A tryptophan on a β-strand, bordering a patch of leucines, was the most distinctive residue of the binding site. The target was a GGDEF domain-containing protein from Comamonadaceae, possibly a single domain of it, and the binder was a 72-residue minibinder.

Target sequence: MLEMMRLEHARAQRSRQPLLLAQLDLDHFKVVNDTHGHAAGDVALQSFAQTVHGCVRGSDLLARWGGEEFLLLMANTHPADGMRLLERVRATVAATPVALPGGTQLSLTVSVGLAELAPGGGTAALLQRADTALYGAKRLGRNRVLLAH

Starting binder: EKKKDVIFYPSKDEDGIEEIKKILDSVFSKDFKLEHIGNNITIELKDELKNKEDFIILAIRLFEILRERERR

Predicted complex (target, then binder):
């Protein structure tokens, strides 16, 4: 099934409109779990997902890929508009403490790598460019959004 | 080996949700969990989605189906 979908994707690629991929990692999420326990980590993940959902359109697709790793797909979105959306997510997350059970407030930030799927481009290259941008965001001090080339 | 927890946050459209379920059933053996959390739909996927590239291809197919429904 997935192999047939790969073939259909490659064949249709030439007429497809632009697609943006963002890779998002919660900064220092292991520290949250280590300090406050996994239940607090789960609350933090839910709060983050709610913030992203409040910023995206209904046609955008958010998915959690790993424990603290998220992917966001945006169709028919120019890179500049995607950057504005993701900066809004970043700023909102940074400005919105997570209320933990027991009343403790937890501060979170997120690092983001954003890439555009060019006409005729492959998904592997898209992933690598977004991942490279995310890595750069982390190296530059986290809590930031970088657009890949 | 490792379990993948993938949560989709698709459109609130109930018919769009059913189309997403059909796609997931066609790709997986109905071995997934679907939950509504506020305005979100959480879908736990299992082993057949082995890498992020396959996820992106699946996500692109979901976008196409949801867009086609909006045009109707």
């Amino acid at each position: 099934m997935l192999e047939m979908m790969r073939l259909e994707h490659a064949r249709a690629q030439r007429s497809r409109q632009p697609l943006l991929l963002a890779q998002l990692d919660l900064d220092h999420f292991k520290v949250v779990n280590d300090t406050h326990g996994h239940a607090a980590g789960d609350v933090a993940l839910q709060s983050f997902a709610q913030t992203v959902h409040g910023c995206v359109r209904g046609s955008d697709l958010l998915a959690r890929w790993g424990g603290e790793e998220f992917l966001l797909l945006m169709a028919n979105t120019h890179p500049a508009d995607g950057m504005r959306l993701l900066e809004r997510v970043r700023a909102t997350v940074a400005a919105t403490p997570v209320a933990l059970p027991g009343g403790t407030q937890l501060s979170l930030t997120v690092s983001v790598g954003l890439a555009e799927l060019a006409p005729g481009g492959g998904t592997a290259a898209l992933l690598q460019r977004a991942d490279t941008a995310l890595y750069g965001a982390k190296r530059l001090g986290r809590n930031r959004v970088l657009l890949a080339h | 080996e490792k379990k993948k927890d993938v949560i989709f946050y698709p459109s609130k459209d109930e018919d769009g949700i059913e189309e997403i379920k059909k796609i997931l059933d066609s790709v997986f053996s109905k071995d997934f969990k679907l939950e509504h959390i506020g305005n979100n739909i959480t879908i736990e996927l299992k082993d057949e989605l082995k890498n992020k590239e396959d996820f992106i291809i699946l996500a692109i197919r979901l976008f196409e189906i949801l867009r086609e429904r909006e045009r109707r």

All structures were predicted, and every outcome came from a computed score for the interface rather than a measurement. Initially, the binder's first strand paired with the target backbone at Leu62 and Arg64, while its second helix covered target Trp65 and the neighbouring leucines. Each step substituted binder residues in the best design so far, called the template.

## Step 1: Positions 7 and 51

The first step changed isoleucine 7 to tyrosine and asparagine 51 to leucine. Ile7 had lain against target Arg64 and bonded to its backbone, whereas Asn51 had only grazed target Arg6 and Trp65. Predicted affinity was about the same, and the starting design remained the template. Tyr7 touched target Ala49 and paired with Leu62, while binder Asp5 took over the bond to Arg64. The strand had apparently slipped by two residues, exchanging one pairing for a comparable one.

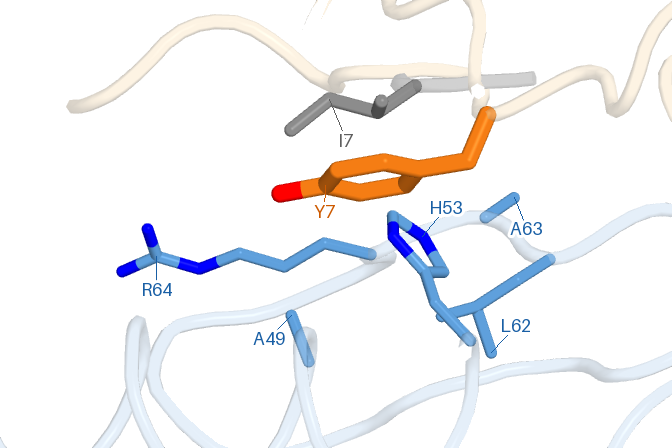
Isoleucine 7 to tyrosine, with the old binder laid onto the new pose, the old side chain gray, the new one orange, and target residues including Ala49, Leu62 and Arg64 blue. These views use one predicted model apiece and draw its polar contacts as dashes; some don't hold up in repeat predictions, and the text doesn't count them.

## Step 2: Position 60

Binder Ile60, on the second helix, rested against target Leu19. Changing isoleucine 60 to leucine left the modelled interaction essentially unaltered, and the template stood. Leu60 kept that contact and also reached target His9, suggesting that either hydrophobic isomer could fill the space.

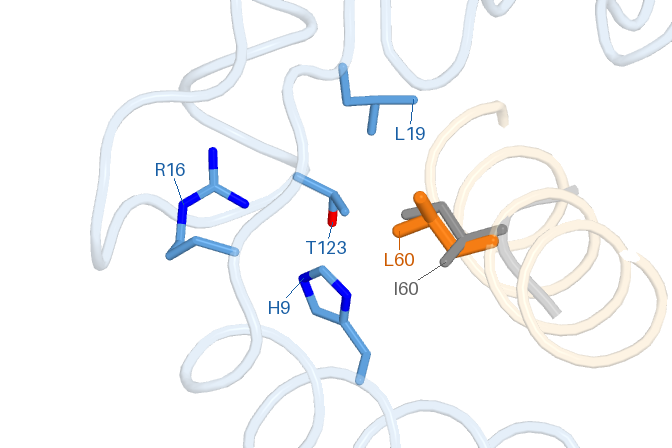
Isoleucine 60 to leucine, with target His9, Arg16, Leu19 and Thr123.

## Step 3: Position 7

The strand residue paired with target Arg64 was next changed alone, isoleucine 7 to valine. By the score, the variant was equivalent to the template and did not replace it. Val7 only brushed target Leu61, Leu62 and Ala63, and binder Arg61 gained a salt bridge to target Glu8. Isoleucine's extra carbon seemed to contribute little.

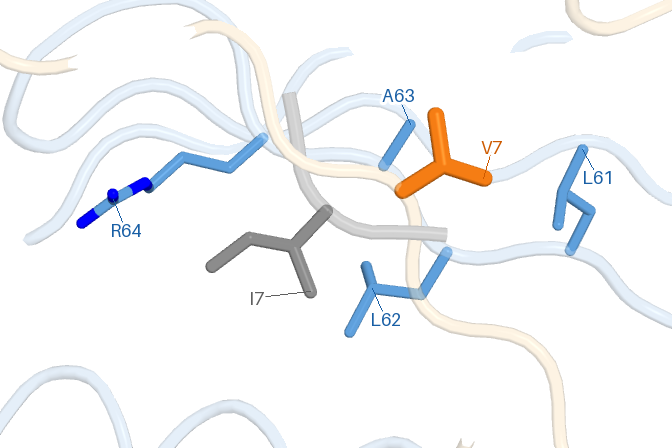
Isoleucine 7 to valine, beside target Leu61 through Arg64.

## Step 4: Positions 9 and 52

This step combined tyrosine 9 to aspartate with lysine 52 to arginine. Tyr9 had contacted target Ala49 and Leu62, pairing with the latter's backbone. Lys52, on the second helix, had lain against target Trp65 and Leu127 and formed a salt bridge with Glu69. Predicted affinity fell, and both substitutions were discarded. The binder could not be placed reliably, so its new contacts were unknown. A carboxylate may have suited the nonpolar patch poorly, or arginine may have been too bulky.

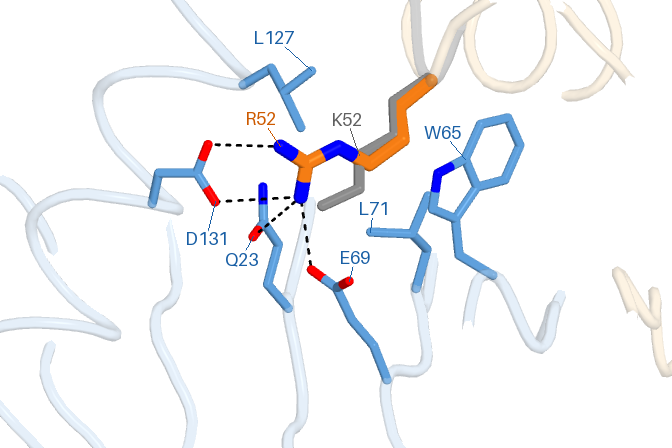
Lysine 52 to arginine, with target residues including Trp65, Glu69 and Leu127.

## Step 5: Position 26

On the binder's first helix, serine 26 to isoleucine replaced a residue that scarcely reached target Met1. The modelled interaction was about as strong as before, so the template was retained. Ile26 settled against Met1, but a contact with the end of a chain probably offered little stability.

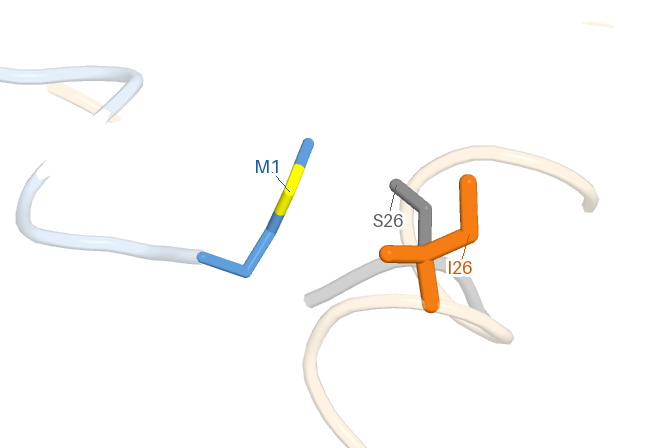
Serine 26 to isoleucine, beside target Met1.

## Step 6: Positions 7 and 61

Isoleucine 7 to lysine was paired with arginine 61 to serine. The old residues had touched target Arg64 and Met5, respectively. Predicted affinity held steady, and neither substitution was kept. Lys7 made a backbone hydrogen bond with target Leu62, Ser61 nearly lost touch with Met5, and binder Lys52 reached target Leu71. Position 7 had now tolerated aromatic, small and charged residues, plausibly because strand pairing depends mainly on backbone atoms.

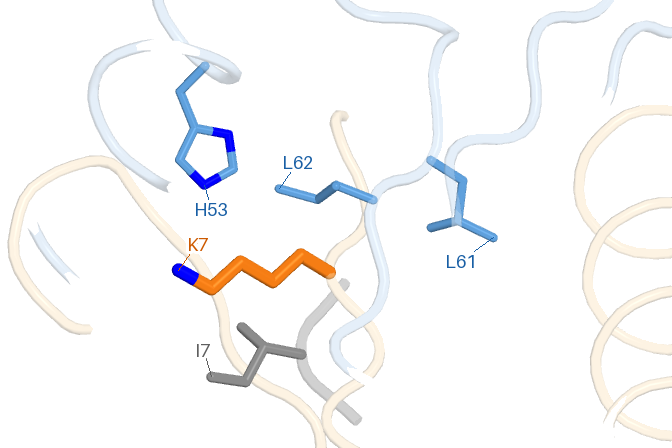
Isoleucine 7 to lysine, with the old binder laid onto the new pose, near target His53, Leu61 and Leu62.

## Step 7: Position 53

Changing glutamate 53 to alanine shortened a second-helix residue that had hydrogen-bonded to target Thr123 and touched Ala124. The result was level with the template by the score and was set aside. Ala53 merely skimmed target Thr123 and Leu127, while binder Tyr9 gained contact with target His53. The lost bond may have been worth little because water competes for such polar partners.

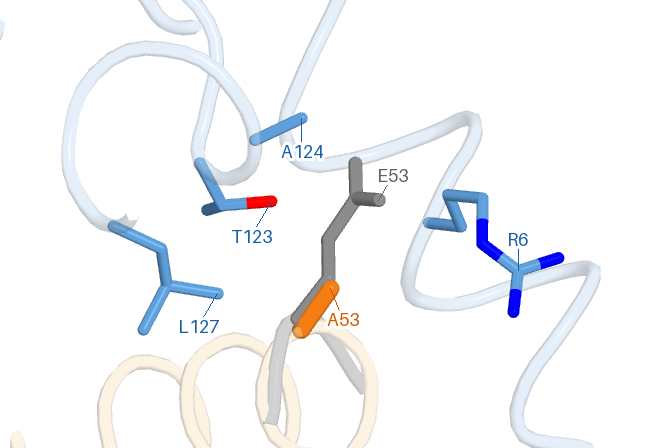
Glutamate 53 to alanine, with target Arg6, Thr123, Ala124 and Leu127.

## Step 8: Position 40

Asn40, on the binder's third strand, formed a hydrogen bond with target His53. With the substitution of asparagine 40 to tyrosine, predicted affinity rose sharply, and the variant became the template.

Tyr40 lay against His53, whose flat ring is a natural partner for an aromatic side chain. The binder's amino terminus also engaged: Lys3 formed a salt bridge with target Asp42, the Lys4 backbone bonded to target Arg64, and Asp5 bonded to the backbone of target Gly66. Binder Ile57 meanwhile left target Met5 and Arg6. The gain probably reflected this wider adjustment as well as the ring contact.

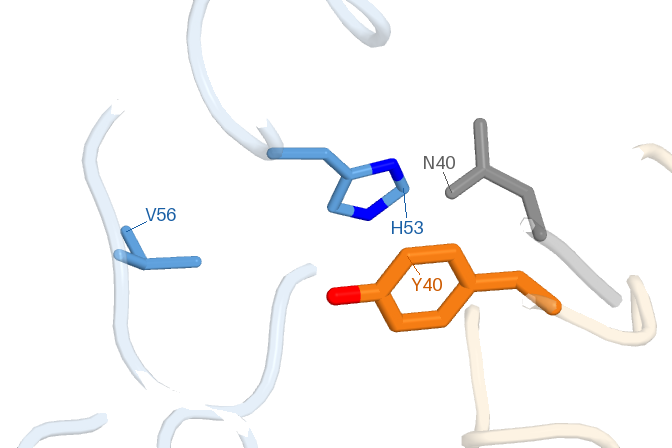
Asparagine 40 to tyrosine, with target His53 and Val56.

## Step 9: Positions 55 and 60

Two second-helix substitutions followed, phenylalanine 55 to histidine and isoleucine 60 to alanine. Phe55 had sat among target Ala63, Arg64, Trp65 and Leu71, and Ile60 in this template touched target His9 and Leu73. The variant was far inferior by the score and was dropped. No dependable binding arrangement emerged. A more polar ring and a shorter side chain could each have eroded the hydrophobic centre of the interface, but their effects could not be separated.

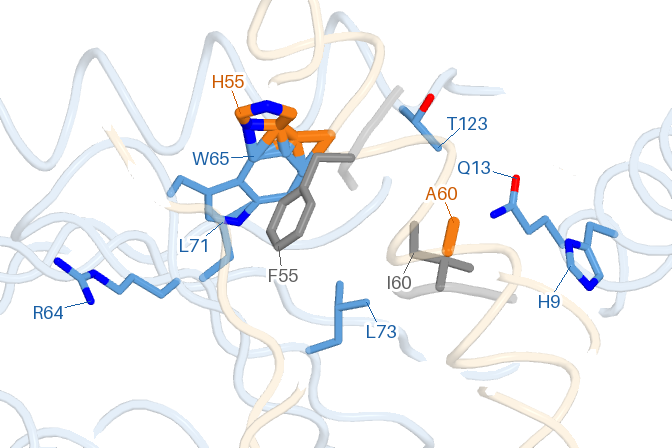
Phenylalanine 55 to histidine and isoleucine 60 to alanine, with target residues including His9, Trp65, Leu71 and Leu73.

## Step 10: Positions 9 and 54

Here tyrosine 9 to alanine accompanied aspartate 54 to histidine. Tyr9 by now only grazed target Leu61, while Asp54, on the second helix, held a salt bridge with target Arg6. The modelled interaction became much weaker, and the template stayed. Ala9 lightly touched target His53, His54 leaned on target Met5, and the binder shifted, losing the Lys3 and Lys4 bonds gained in step 8. Removing either the ring or the negative charge might have unsettled its position.

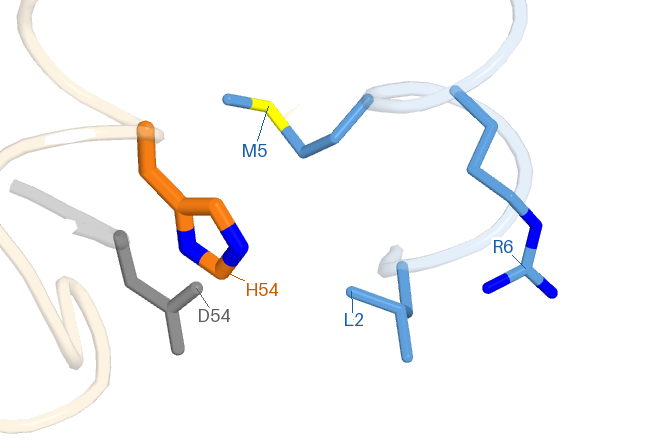
Aspartate 54 to histidine, with target Leu2, Met5 and Arg6.

## Step 11: Positions 49 and 56

Leucine 49 to phenylalanine was made together with isoleucine 56 to leucine. Leu49, in a loop, had touched target Leu2, and Ile56, on the second helix, had met target Thr123 and Leu127. Predicted affinity was higher, and both substitutions joined Tyr40 in the template.

Phe49 only brushed target Trp65, but Leu56 kept both earlier partners and added target Leu21. Elsewhere, binder Phe8 reached target Phe70, binder Leu66 reached target Leu61, and binder Glu53 bonded to the target Ala124 backbone, although the salt bridge to target Glu8 was lost. Leucine branches farther from the backbone and may have fitted this surface more closely, but neither substitution was tested alone.

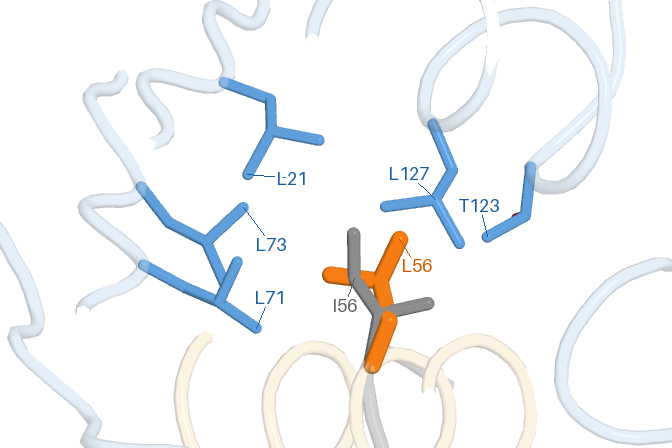
Isoleucine 56 to leucine, with target residues including Leu21, Thr123 and Leu127.

## Step 12: Position 47

Aspartate 47 to valine altered a binder loop residue with no persistent target contact. Predicted affinity fell steeply, and the substitution was rejected. Val47 had no steady partner either, so local contacts did not explain the result. Binder Lys3 lost target Asp42 and Gly67, and binder Leu66 lost target Leu61, perhaps an indirect effect of changing the loop's shape.

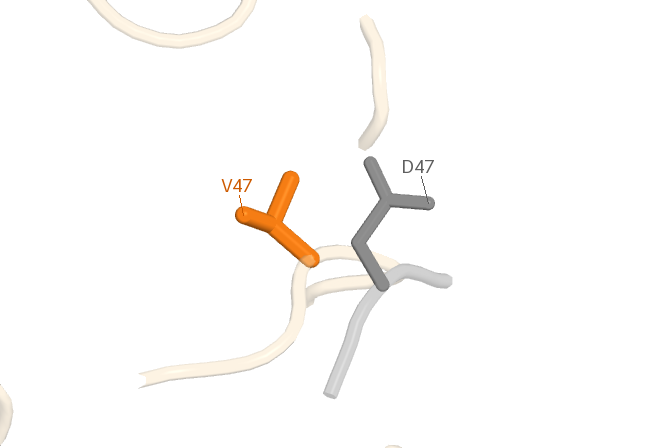
Aspartate 47 to valine, with no target residue near enough to be drawn.

## Step 13: Position 67

Late in the second helix, binder Arg67 hydrogen-bonded to target Gln17 and touched Ala75. Changing arginine 67 to asparagine made no appreciable difference to predicted affinity and was not carried forward. Asn67 bonded to the backbone of target Ser59, while binder Phe8 lost target Phe70. One polar contact apparently stood in for another.

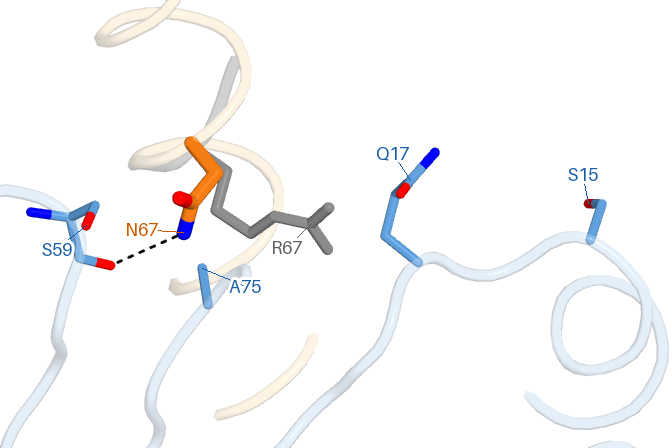
Arginine 67 to asparagine, with target Ser15, Gln17, Ser59 and Ala75.

## Step 14: Position 68

The adjacent substitution, glutamate 68 to valine, replaced a residue without a lasting target partner. This design was inferior by the score, leaving the template in place. Val68 likewise made no steady contact, and gains elsewhere, including a salt bridge from binder Arg61 to target Glu8, did not account for the decline. Valine's low helix propensity or the lost negative charge may have been responsible.

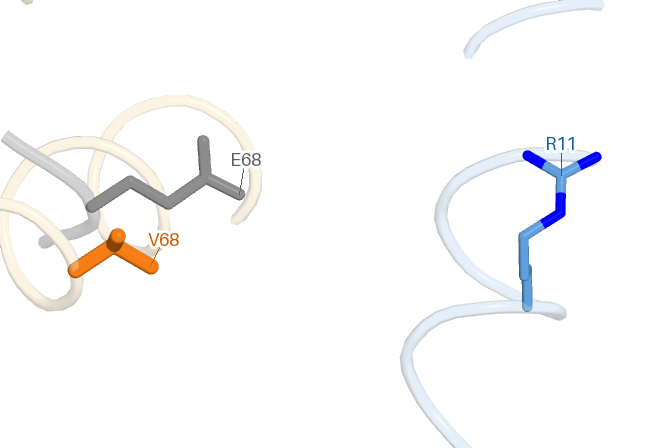
Glutamate 68 to valine, with target Arg11.

## Step 15: Positions 40 and 63

Tyrosine 40 to threonine was combined with phenylalanine 63 to tryptophan. Tyr40 had rested on target His53, and Phe63, on the second helix, had nestled among target Leu19, Asp60, Leu61, Leu73, Met74 and Ala75. Predicted affinity was far lower, and the pair was discarded. Thr40 still touched His53, and Trp63 kept most of those neighbours while bonding to the target Ser59 backbone. However, binder Leu66 and Glu70 lost target Ser59 and Gly58, respectively. The larger ring may have displaced the helix end, the loss of tyrosine may have been costly, or both.

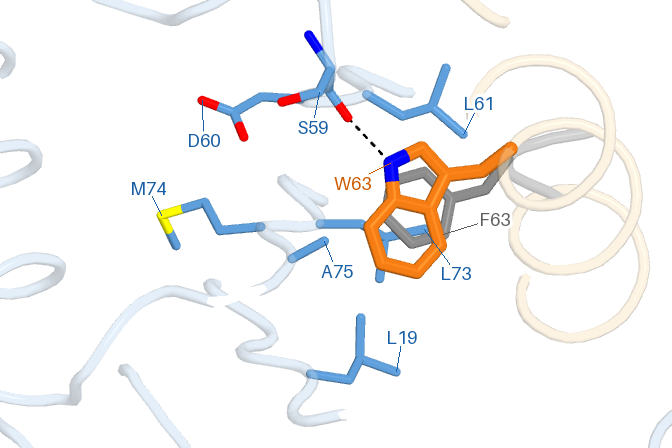
Phenylalanine 63 to tryptophan, with target residues including Leu19, Ser59, Leu61 and Leu73.

## Step 16: Position 63

Phenylalanine 63 to threonine, made alone, changed the occupant of the same pocket around target Leu19, Leu61 and Leu73. The modelled interaction weakened, and the template was kept. Thr63 reached only Leu73, and binder Lys52 lost a salt bridge to target Asp131. Despite new contacts elsewhere, the small polar side chain probably left too much of the pocket empty.

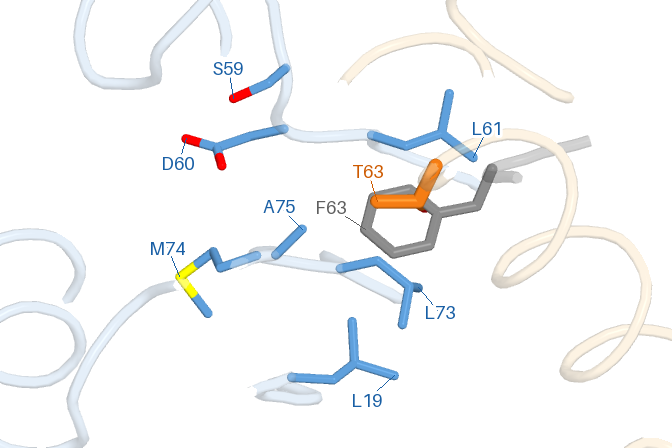
Phenylalanine 63 to threonine, with target residues including Leu19, Leu61, Leu73 and Ala75.

## The resulting design

The best design came from step 11 and carried asparagine 40 to tyrosine, leucine 49 to phenylalanine and isoleucine 56 to leucine. It was far superior to the start by the score, and its interface was predicted with confidence.

Final binder: EKKKDVIFYPSKDEDGIEEIKKILDSVFSKDFKLEHIGNYITIELKDEFKNKEDFLILAIRLFEILRERERR

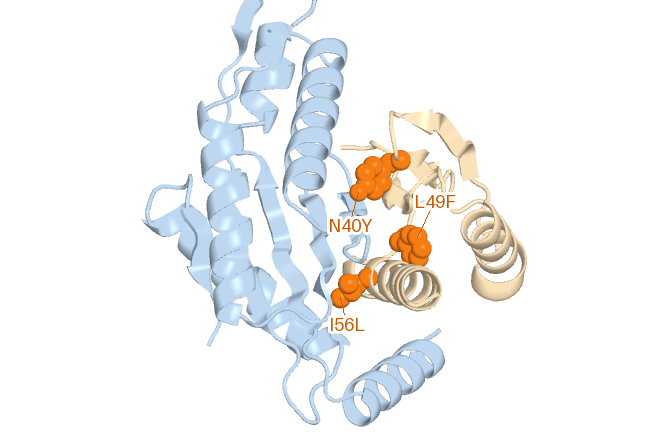
The whole final complex, with the target pale blue, the binder pale orange and the side chains that differ from the start as orange spheres.

The predictions favored a binder strand paired with the target backbone, finally through Val6 to target Arg64 and Phe8 to target Leu62, together with a tyrosine at position 40 against target His53. On the second helix they favored hydrophobic side chains: Phe55 beside target Trp65, Leu56 (tested only with Phe49) near target Leu21, isoleucine or leucine at 60, and Phe63 in the leucine-lined pocket. Positive charges complemented this core, with binder Lys3 meeting target Asp42 and binder Lys52 meeting target Glu69 and Asp131.

Binder positions 7, 26, 51, 53, 61 and 67 tolerated the substitutions tried. The predictions argued against a small polar residue at 63 and, on the weaker evidence of paired substitutions, against reducing hydrophobicity at 55 and 60, combining Thr40 with Trp63, or replacing Tyr9, Lys52 and Asp54. They also disfavored valine in place of binder Asp47 or Glu68, even though neither position steadily touched the target.